# Side-chain swaps in a minibinder against StHsp14.0

The target is the small heat shock protein StHsp14.0 from Sulfolobaceae.

Target sequence: MYYLGKELQKRSEELSRGFYELVYPPVDMYEEGGYLVVVADLAGFNKEKIKARVSGQNELIIEAEREITEPGVKYLTQRPKYVRKVIRLPYNVAKDAEISGKYENGVLTIRIPIAGTSVIKIE

Starting binder: SMQEIEDSYNRLSNTLDYGEAVFQQLKDKKGNGREITDDDISFFPEYILAPMPAKLFELMQLLRKAAQ

In silico complex, binder last:
């Protein structure tokens, strides 16, 4: 009897968490000063467990993982343990582009130089 | 009652059966390099996920009563 409730609780957890693992994190993308800036809300992850890369010159892939422990009967379980977000970029990134990333206050910020934009430094 | 437990179990199990099938379709879509759309994001949480906590609570309460 109690086993039946636990089985459905596990299925509920896997379905709900699985959906949010599929769609998380929310992301903004905008242009600033010759850079494409991508900002992702990714609170609660360890910086060492966050990876970002450009694939196929026009896809930014953000991956992260963490452990979450939730004791007792779980009625609502949405917090992702695993994240893989693929973001289609509006242009192809140069092979030697100097891409930077920063993770601070639970926010991941990635800056990608915009190809074909001439930046004139005024010293 | 056992009938109430069975009915509660089946309601939640049927929701899960449907949700798991829909979720598999979303995973297949993402695996093929396609984006999850605004319609996907709106439909799944509202119609599949949102009713599950109350259904699970109902079942767990009935099971607790039966254990007394």
């Amino acid at each position: 009897m109690y086993y039946l409730g636990k089985e459905l609780q596990k299925r509920s957890e896997e379905l709900s968490r699985g959906f949010y693992e599929l769609v998380y994190p929310p992301v903004d993308m905008y242009e600033e000063g010759g850079y494409l800036v991508v900002v992702a809300d990714l609170a609660g992850f360890n910086k060492e467990k966050i990876k970002a890369r450009v694939s196929g010159q026009n896809e930014l892939i953000i991956e992260a993982e963490r452990e979450i422990t939730e004791p007792g009967v779980k009625y609502l379980t949405q917090r992702p343990k695993y994240v893989r977000k693929v973001i289609r970029l509006p242009y192809n990134v140069a092979k030697d582009a100097e891409i930077s990333g920063k993770y601070e206050n639970g926010v991941l910020t990635i800056r990608i130089p915009i190809a074909g934009t001439s930046v004139i430094k005024i010293e | 009652s056992m009938q109430e437990i069975e009915d509660s179990y089946n309601r939640l199990s049927n929701t899960l059966d449907y949700g798991e099938a829909v979720f598999q379709q979303l995973k297949d879509k993402k695996g093929n390099g396609r984006e999850i759309t605004d319609d996907d994001i709106s439909f799944f949480p509202e119609y599949i996920l949102a009713p599950m906590p109350a259904k699970l609570f109902e079942l767990m309460q009935l099971l607790r009563k039966a254990a007394q």

All structures and binding changes here are computed predictions, not laboratory measurements.

## Step 1

Does Glu6Met + Leu63Glu improve recognition of the target? Binder Glu6, in helix 1, has no steady contact, while Leu63, in helix 2, rests against target Met1.

Yes, predicted recognition improves greatly, and this variant becomes the parent sequence, the best design so far and the base for further swaps. Glu63 packs against target Tyr2 and Leu4 and hydrogen-bonds to the backbone of Tyr3, Leu4 and Gly5. Met6 only grazes target Leu4, and binder Arg64 loses its hydrogen bond to target Tyr75. The backbone bonds plausibly help, though this step cannot separate the swaps.

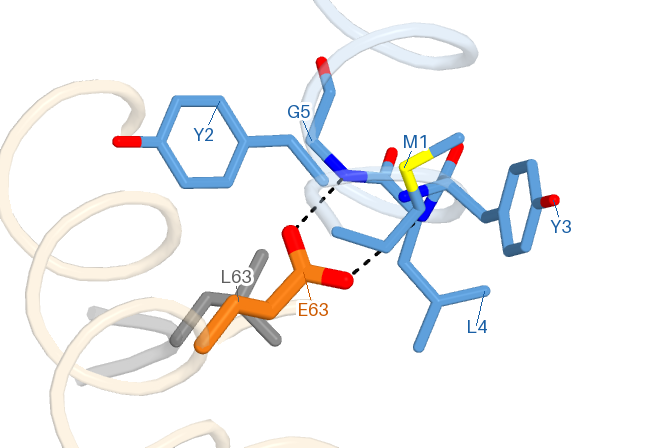
Leu63Glu beside target Met1 through Gly5, with the old side chain gray, the new one orange and target residues blue. Here and below, any dashes link polar atoms that lie close in one sampled model; the description keeps to bonds found in a majority of the models.

## Step 2

What would you expect from Glu63Lys? Binder Glu63 holds the target backbone from Tyr3 to Gly5.

Expect much weaker binding, so Glu63 stays. Lysine touches only target Tyr2 and makes none of those hydrogen bonds. A carboxylate can accept bonds from backbone NH groups and lysine's amine cannot, which likely explains the loss.

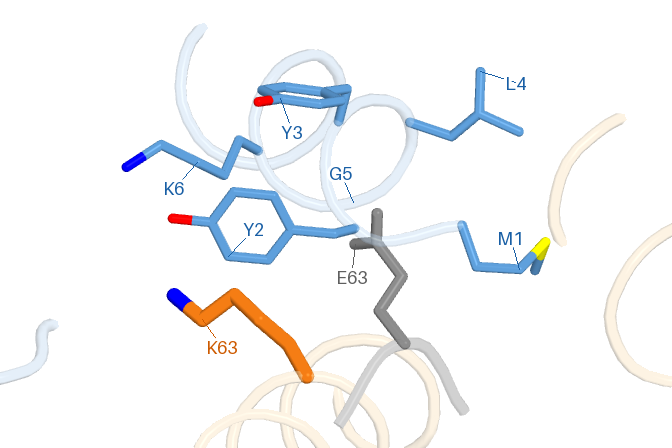
Glu63Lys beside target Met1 through Lys6.

## Step 3

Does Leu16Glu compromise binding relative to the parent sequence? Binder Leu16, in helix 1, nestles among target Leu8, Arg11 and Ser12.

Yes, predicted binding suffers severely, and Leu16 is kept. The variant cannot be placed reliably on the target. Burying a charge against this helix probably costs more than pairing with target Arg11 could repay.

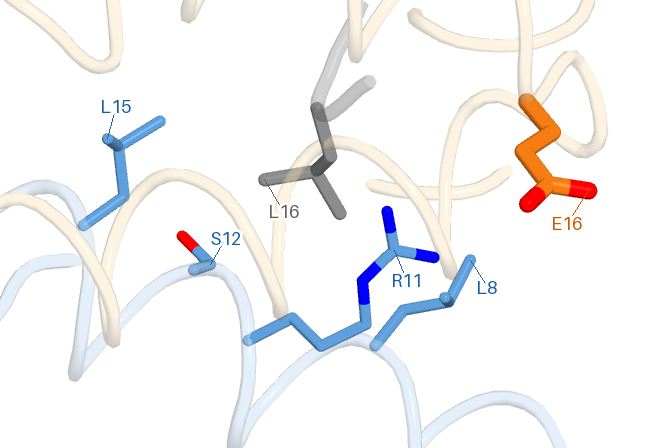
Leu16Glu, overlaid on the parent's pose, with target Leu8, Arg11, Ser12 and Leu15.

## Step 4

How does Glu20Asp compare with the parent sequence? Binder Glu20, in helix 1, forms a salt bridge with target Arg11.

It is predicted to underperform and is dropped. Asp20 keeps the salt bridge, so the contacts do not explain the decline. The shorter side chain may reach its partner with poorer geometry.

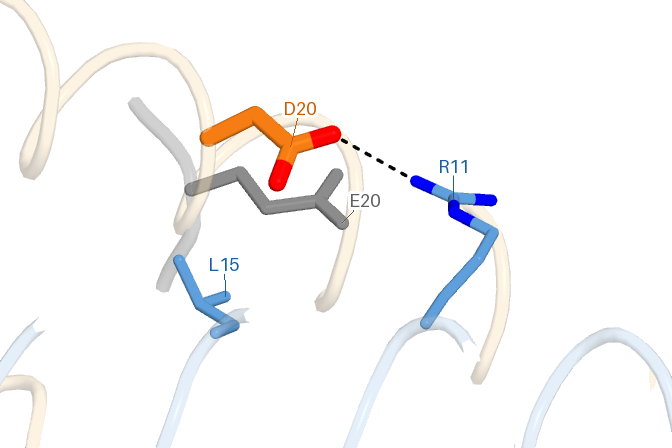
Glu20Asp with target Arg11 and Leu15.

## Step 5

Does Phe23Asp + Phe57Arg confer better recognition? Binder Phe23, in helix 1, lies against target Leu15, Gly18, Phe19 and Leu22. Binder Phe57, in helix 2, meets target Tyr75.

No, predicted recognition worsens sharply, and both phenylalanines stay. No dependable pose emerges. Each swap puts a charge where an aromatic ring meets largely nonpolar surface, so either could be responsible.

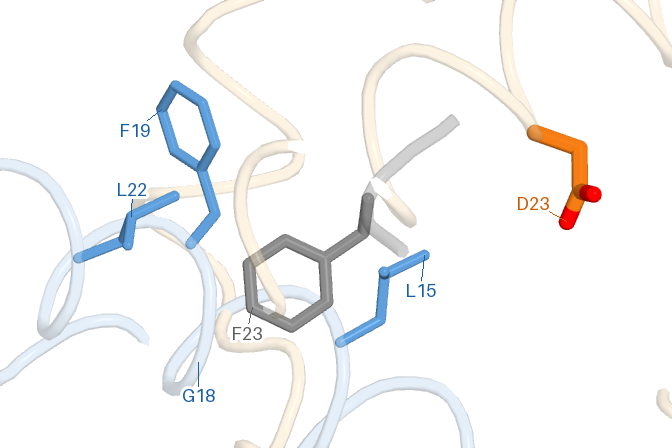
Phe23Asp, overlaid on the parent's pose, with target Leu15, Gly18, Phe19 and Leu22.

## Step 6

What should happen with Glu63Trp? Besides bonding to the backbone, binder Glu63 lies against target Tyr2 and Leu4.

Expect far weaker binding, leaving the parent sequence in place. Tryptophan leans on target Met1 and Gly5 without the hydrogen bonds. Bulk apparently cannot replace that polar anchor.

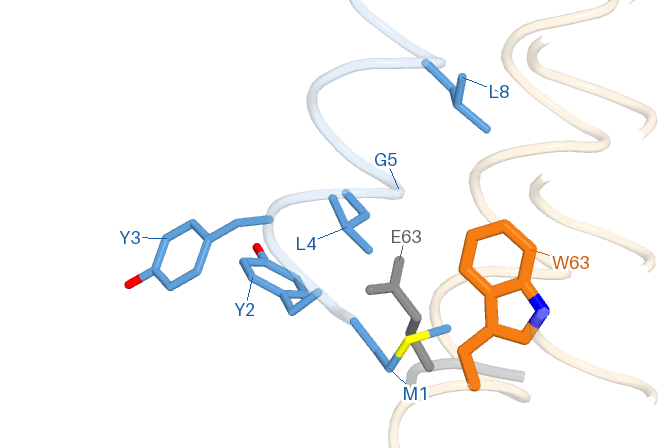
Glu63Trp with target Met1 through Gly5 and Leu8.

## Step 7

Does Glu63Phe compromise binding? It replaces the same binder glutamate, bonded to target Tyr3, Leu4 and Gly5.

Yes, modelled binding weakens, though less than with tryptophan, and Glu63 remains. Phenylalanine contacts only target Met1, as the starting leucine does. Every alternative so far lacks the backbone bonds, suggesting that they are what this position contributes.

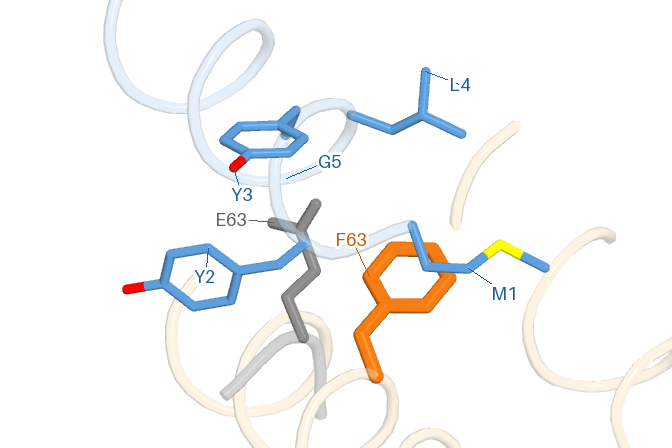
Glu63Phe beside target Met1 through Gly5.

## Step 8

How does Pro53Ala affect the binder? Its Pro53 sits within helix 2, against target loop residues Tyr75 and Leu76.

The variant is predicted to outperform the parent sequence and replaces it. Ala53 only brushes target Leu76, which binder Phe57 now reaches, while binder Met60 loses contact with target Gly5. Alanine restores a backbone NH, so a more regular helix may explain the gain.

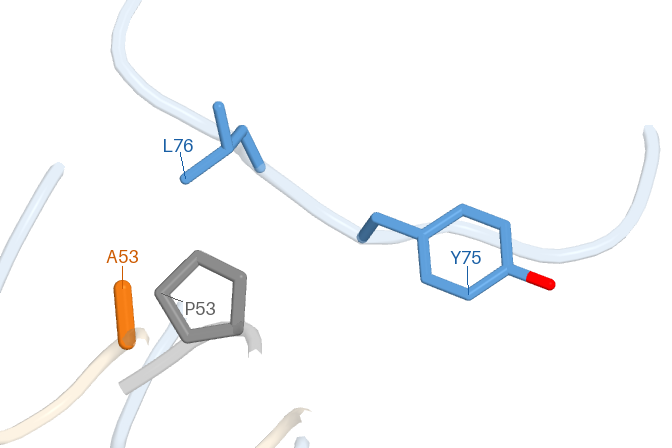
Pro53Ala with target Tyr75 and Leu76.

## Step 9

Does Ser13Gln + Phe57Val improve recognition? Binder Ser13, in helix 1, skims target Leu8 and Arg11, and binder Phe57 covers target Tyr75 and Leu76.

No, predicted recognition is about the same, and neither swap is kept. Gln13 makes the same light contacts, while Val57 retains target Tyr75 but loses Leu76. Both positions seem tolerant, unless opposing effects cancel.

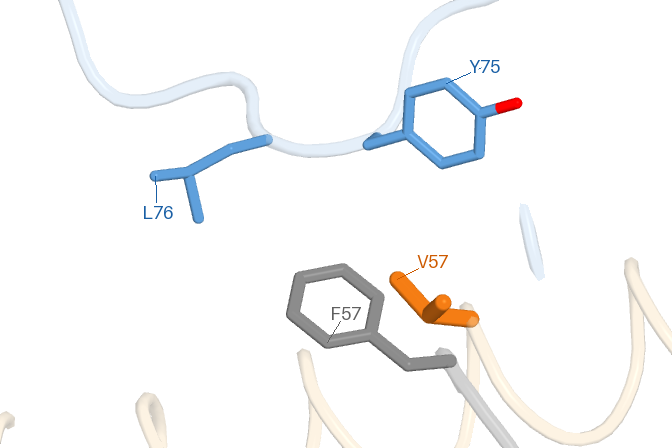
Phe57Val with target Tyr75 and Leu76.

## Step 10

What would you expect from Phe23Arg? The binder's ring fills the space over target Gly18, between Leu15, Phe19 and Leu22.

Expect much weaker binding, so Phe23 stays. The variant has no trustworthy pose. Arginine's charged tip probably suits this hydrophobic hollow poorly.

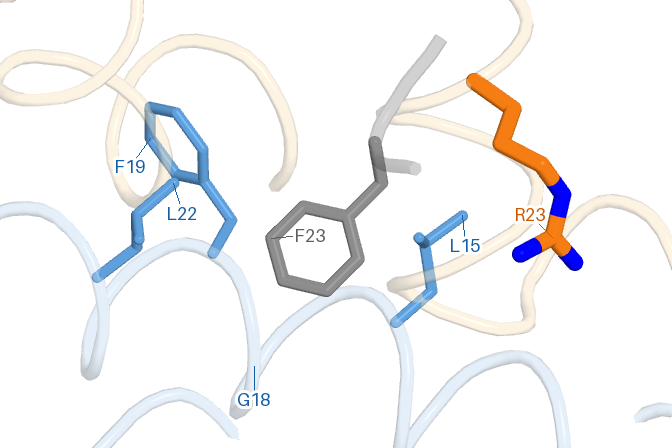
Phe23Arg, overlaid on the parent's pose, with target Leu15, Gly18, Phe19 and Leu22.

## Step 11

Does Ile5Lys + Leu16Glu compromise binding? In binder helix 1, Ile5 touches target Met1, and Leu16 meets target Leu8, Arg11 and Ser12.

Yes, predicted binding falls steeply, and the pair is discarded. The binder's placement becomes uncertain. Leu16Glu alone does similar harm in step 3, so little can be inferred about Ile5Lys.

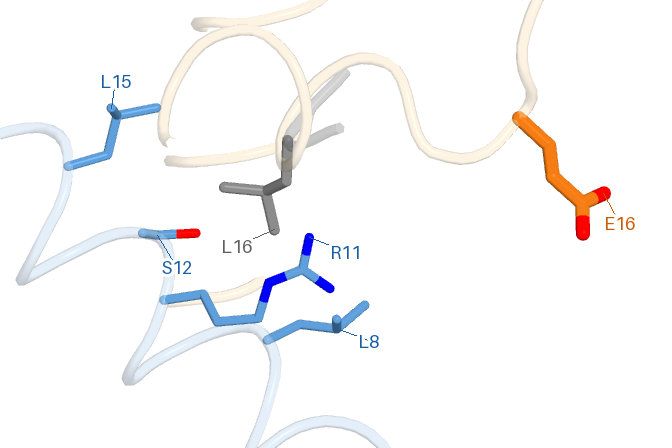
Leu16Glu, superimposed on the parent's pose, near target Leu8, Arg11, Ser12 and Leu15.

## Step 12

How does Glu20Gln fare against the parent sequence? Binder Glu20 pairs with target Arg11 and also touches target Leu15.

It underperforms in the prediction, so Glu20 stays. Glutamine loses the salt bridge and scarcely reaches target Leu15. Together with the aspartate result, this suggests that both charge and length matter.

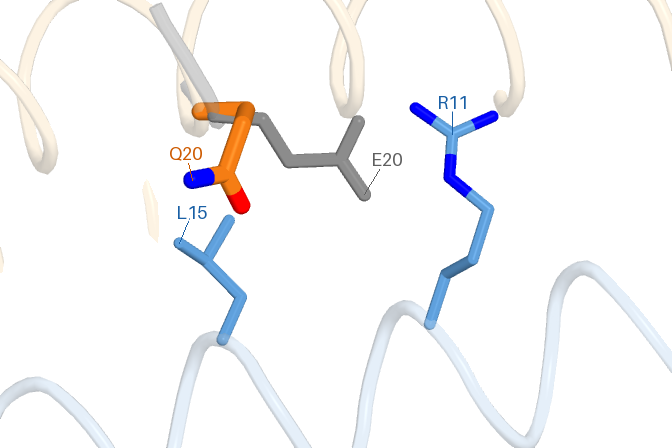
Glu20Gln with target Arg11 and Leu15.

## Step 13

Does Ile41Trp + Glu63Val confer better recognition? Binder Ile41, in helix 2, touches target Val23. In the current parent sequence, Glu63 contacts target Met1 and bonds to the backbone of target Gly5.

No, predicted recognition is far worse, and both swaps are dropped. No reliable complex emerges. Valine's side chain cannot hydrogen-bond and tryptophan may crowd its site, but their effects are not separated.

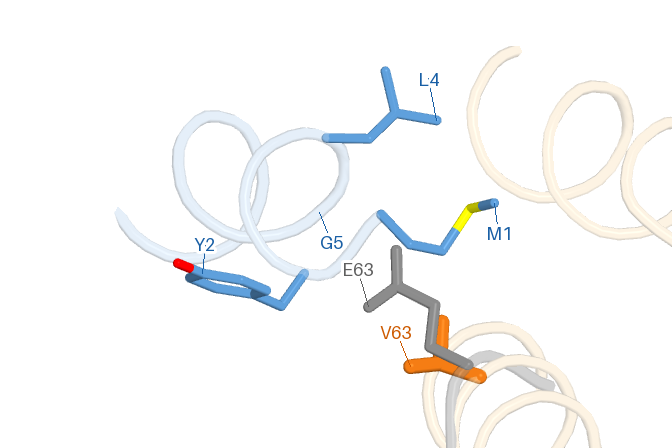
Glu63Val, overlaid on the parent's pose, with target Met1, Tyr2, Leu4 and Gly5.

## Step 14

What should happen with Leu16Gln? Binder Leu16 still sits against target Leu8, Arg11 and Ser12.

Expect far weaker binding, so leucine is retained. The variant finds no convincing pose. Since neutral glutamine fares badly too, the trouble with glutamate probably extends beyond charge to lost hydrophobic packing.

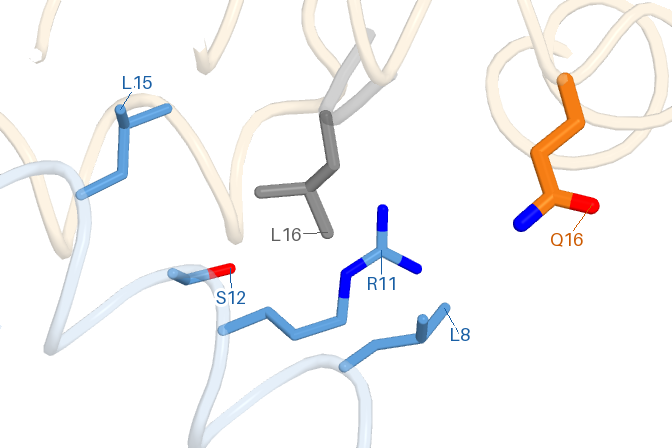
Leu16Gln, overlaid on the parent's pose, with target Leu8, Arg11, Ser12 and Leu15.

## Step 15

Does Leu16Ile + Phe23Asp compromise binding? Binder Leu16 and Phe23 cover neighboring patches of the target helix, spanning Leu8 to Leu22.

Yes, computed binding is badly compromised, and the parent sequence stands. The pose is again uncertain. Aspartate in the hydrophobic hollow is the likelier cause, but isoleucine is not tested alone.

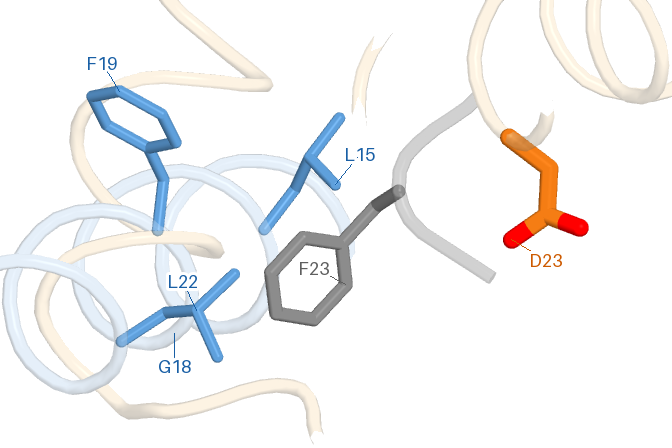
Phe23Asp, superimposed on the parent's pose, near target Leu15, Gly18, Phe19 and Leu22.

## Step 16

How does Pro45Glu affect the binder? Its Pro45, early in helix 2, rests on target Phe19.

The variant is predicted to outperform the parent sequence and is carried forward. Glu45 packs against target Tyr20 and hydrogen-bonds to it. Binder Ile36 gains contact with target Val23 and binder Ile41 with target Phe19, while binder Met52 loses target Leu15. The new bond and the removal of a helical proline may both contribute.

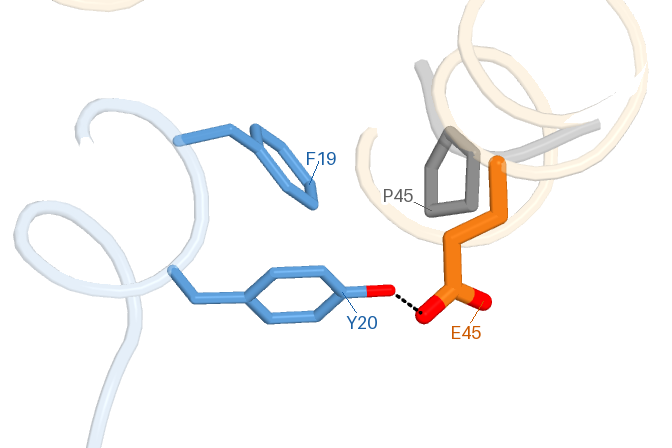
Pro45Glu with target Phe19 and Tyr20.

## Step 17

Does Ile41Met improve recognition? Binder Ile41 now touches both Phe19 and Val23 of the target.

No, predicted recognition is essentially unaffected, and Ile41 stays. Methionine keeps both contacts, suggesting that either medium-sized hydrophobic side chain serves.

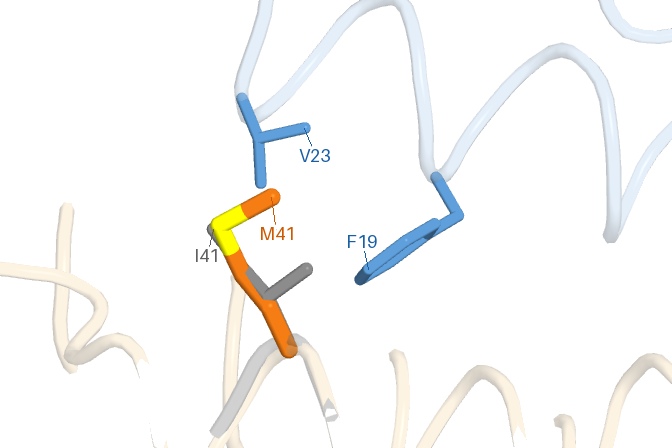
Ile41Met with target Phe19 and Val23.

## Step 18

What would you expect from Met52Tyr + Leu56Thr? In binder helix 2, Met52 meets target Ser12, and Leu56 meets target Gln9.

Expect much weaker binding, so neither swap is kept. Tyr52 shifts to target Leu15, while Thr56 keeps target Gln9. Elsewhere, binder Phe57 loses target Leu76, and binder Ser13 gains a hydrogen bond to target Arg11. The contacts offer no clear explanation, though tyrosine's bulk or threonine's weaker helix preference could disturb the fit.

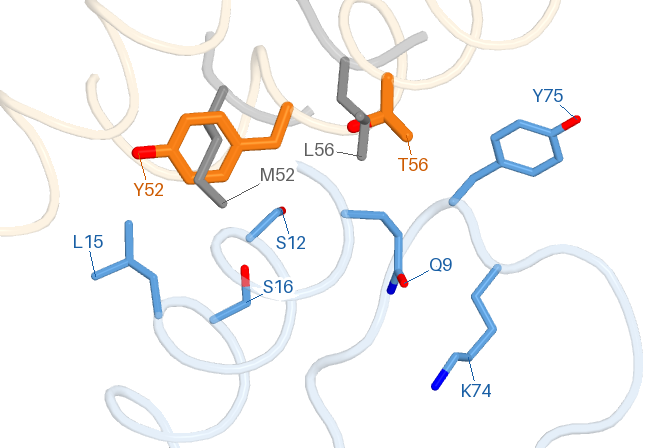
Met52Tyr + Leu56Thr with target Gln9, Ser12, Leu15, Ser16, Lys74 and Tyr75.

## What the target wants

The best design comes from step 16 and carries Glu6Met + Pro45Glu + Pro53Ala + Leu63Glu. It is predicted to bind far better than the start, with a confidently modelled interface.

Final binder: SMQEIMDSYNRLSNTLDYGEAVFQQLKDKKGNGREITDDDISFFEEYILAPMAAKLFELMQLERKAAQ

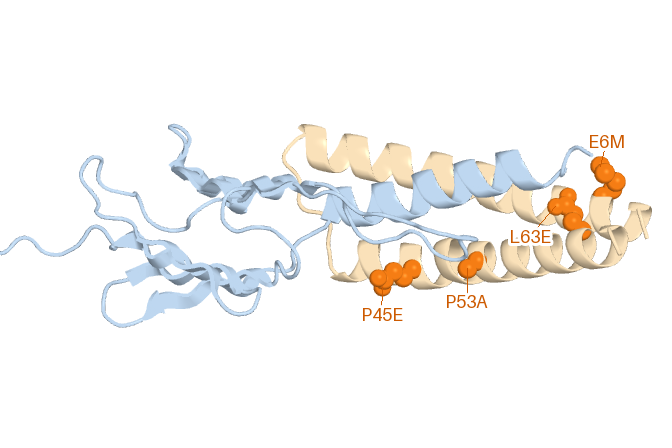
The final complex, with the target pale blue, the binder pale orange and side chains that differ from the start as orange spheres.

The predictions favor a hydrophobic face along the target helix from Leu8 to Val23. Binder Leu16 and Phe23 appear central, with a nonpolar side chain preferred at the first and the aromatic ring at the second. Binder position 41 accepts isoleucine or methionine.

Around that face, they favor glutamate at three binder positions: 63 for the target's N-terminal backbone, 20 for target Arg11 and 45 for target Tyr20. Alanine is preferred to proline at binder position 53, while Met6 has no separately shown benefit.

In the binder, the predictions argue against polar side chains at 16, charges at 23, a shorter or neutral residue at 20, lysine or hydrophobic residues at 63, and Met52Tyr combined with Leu56Thr.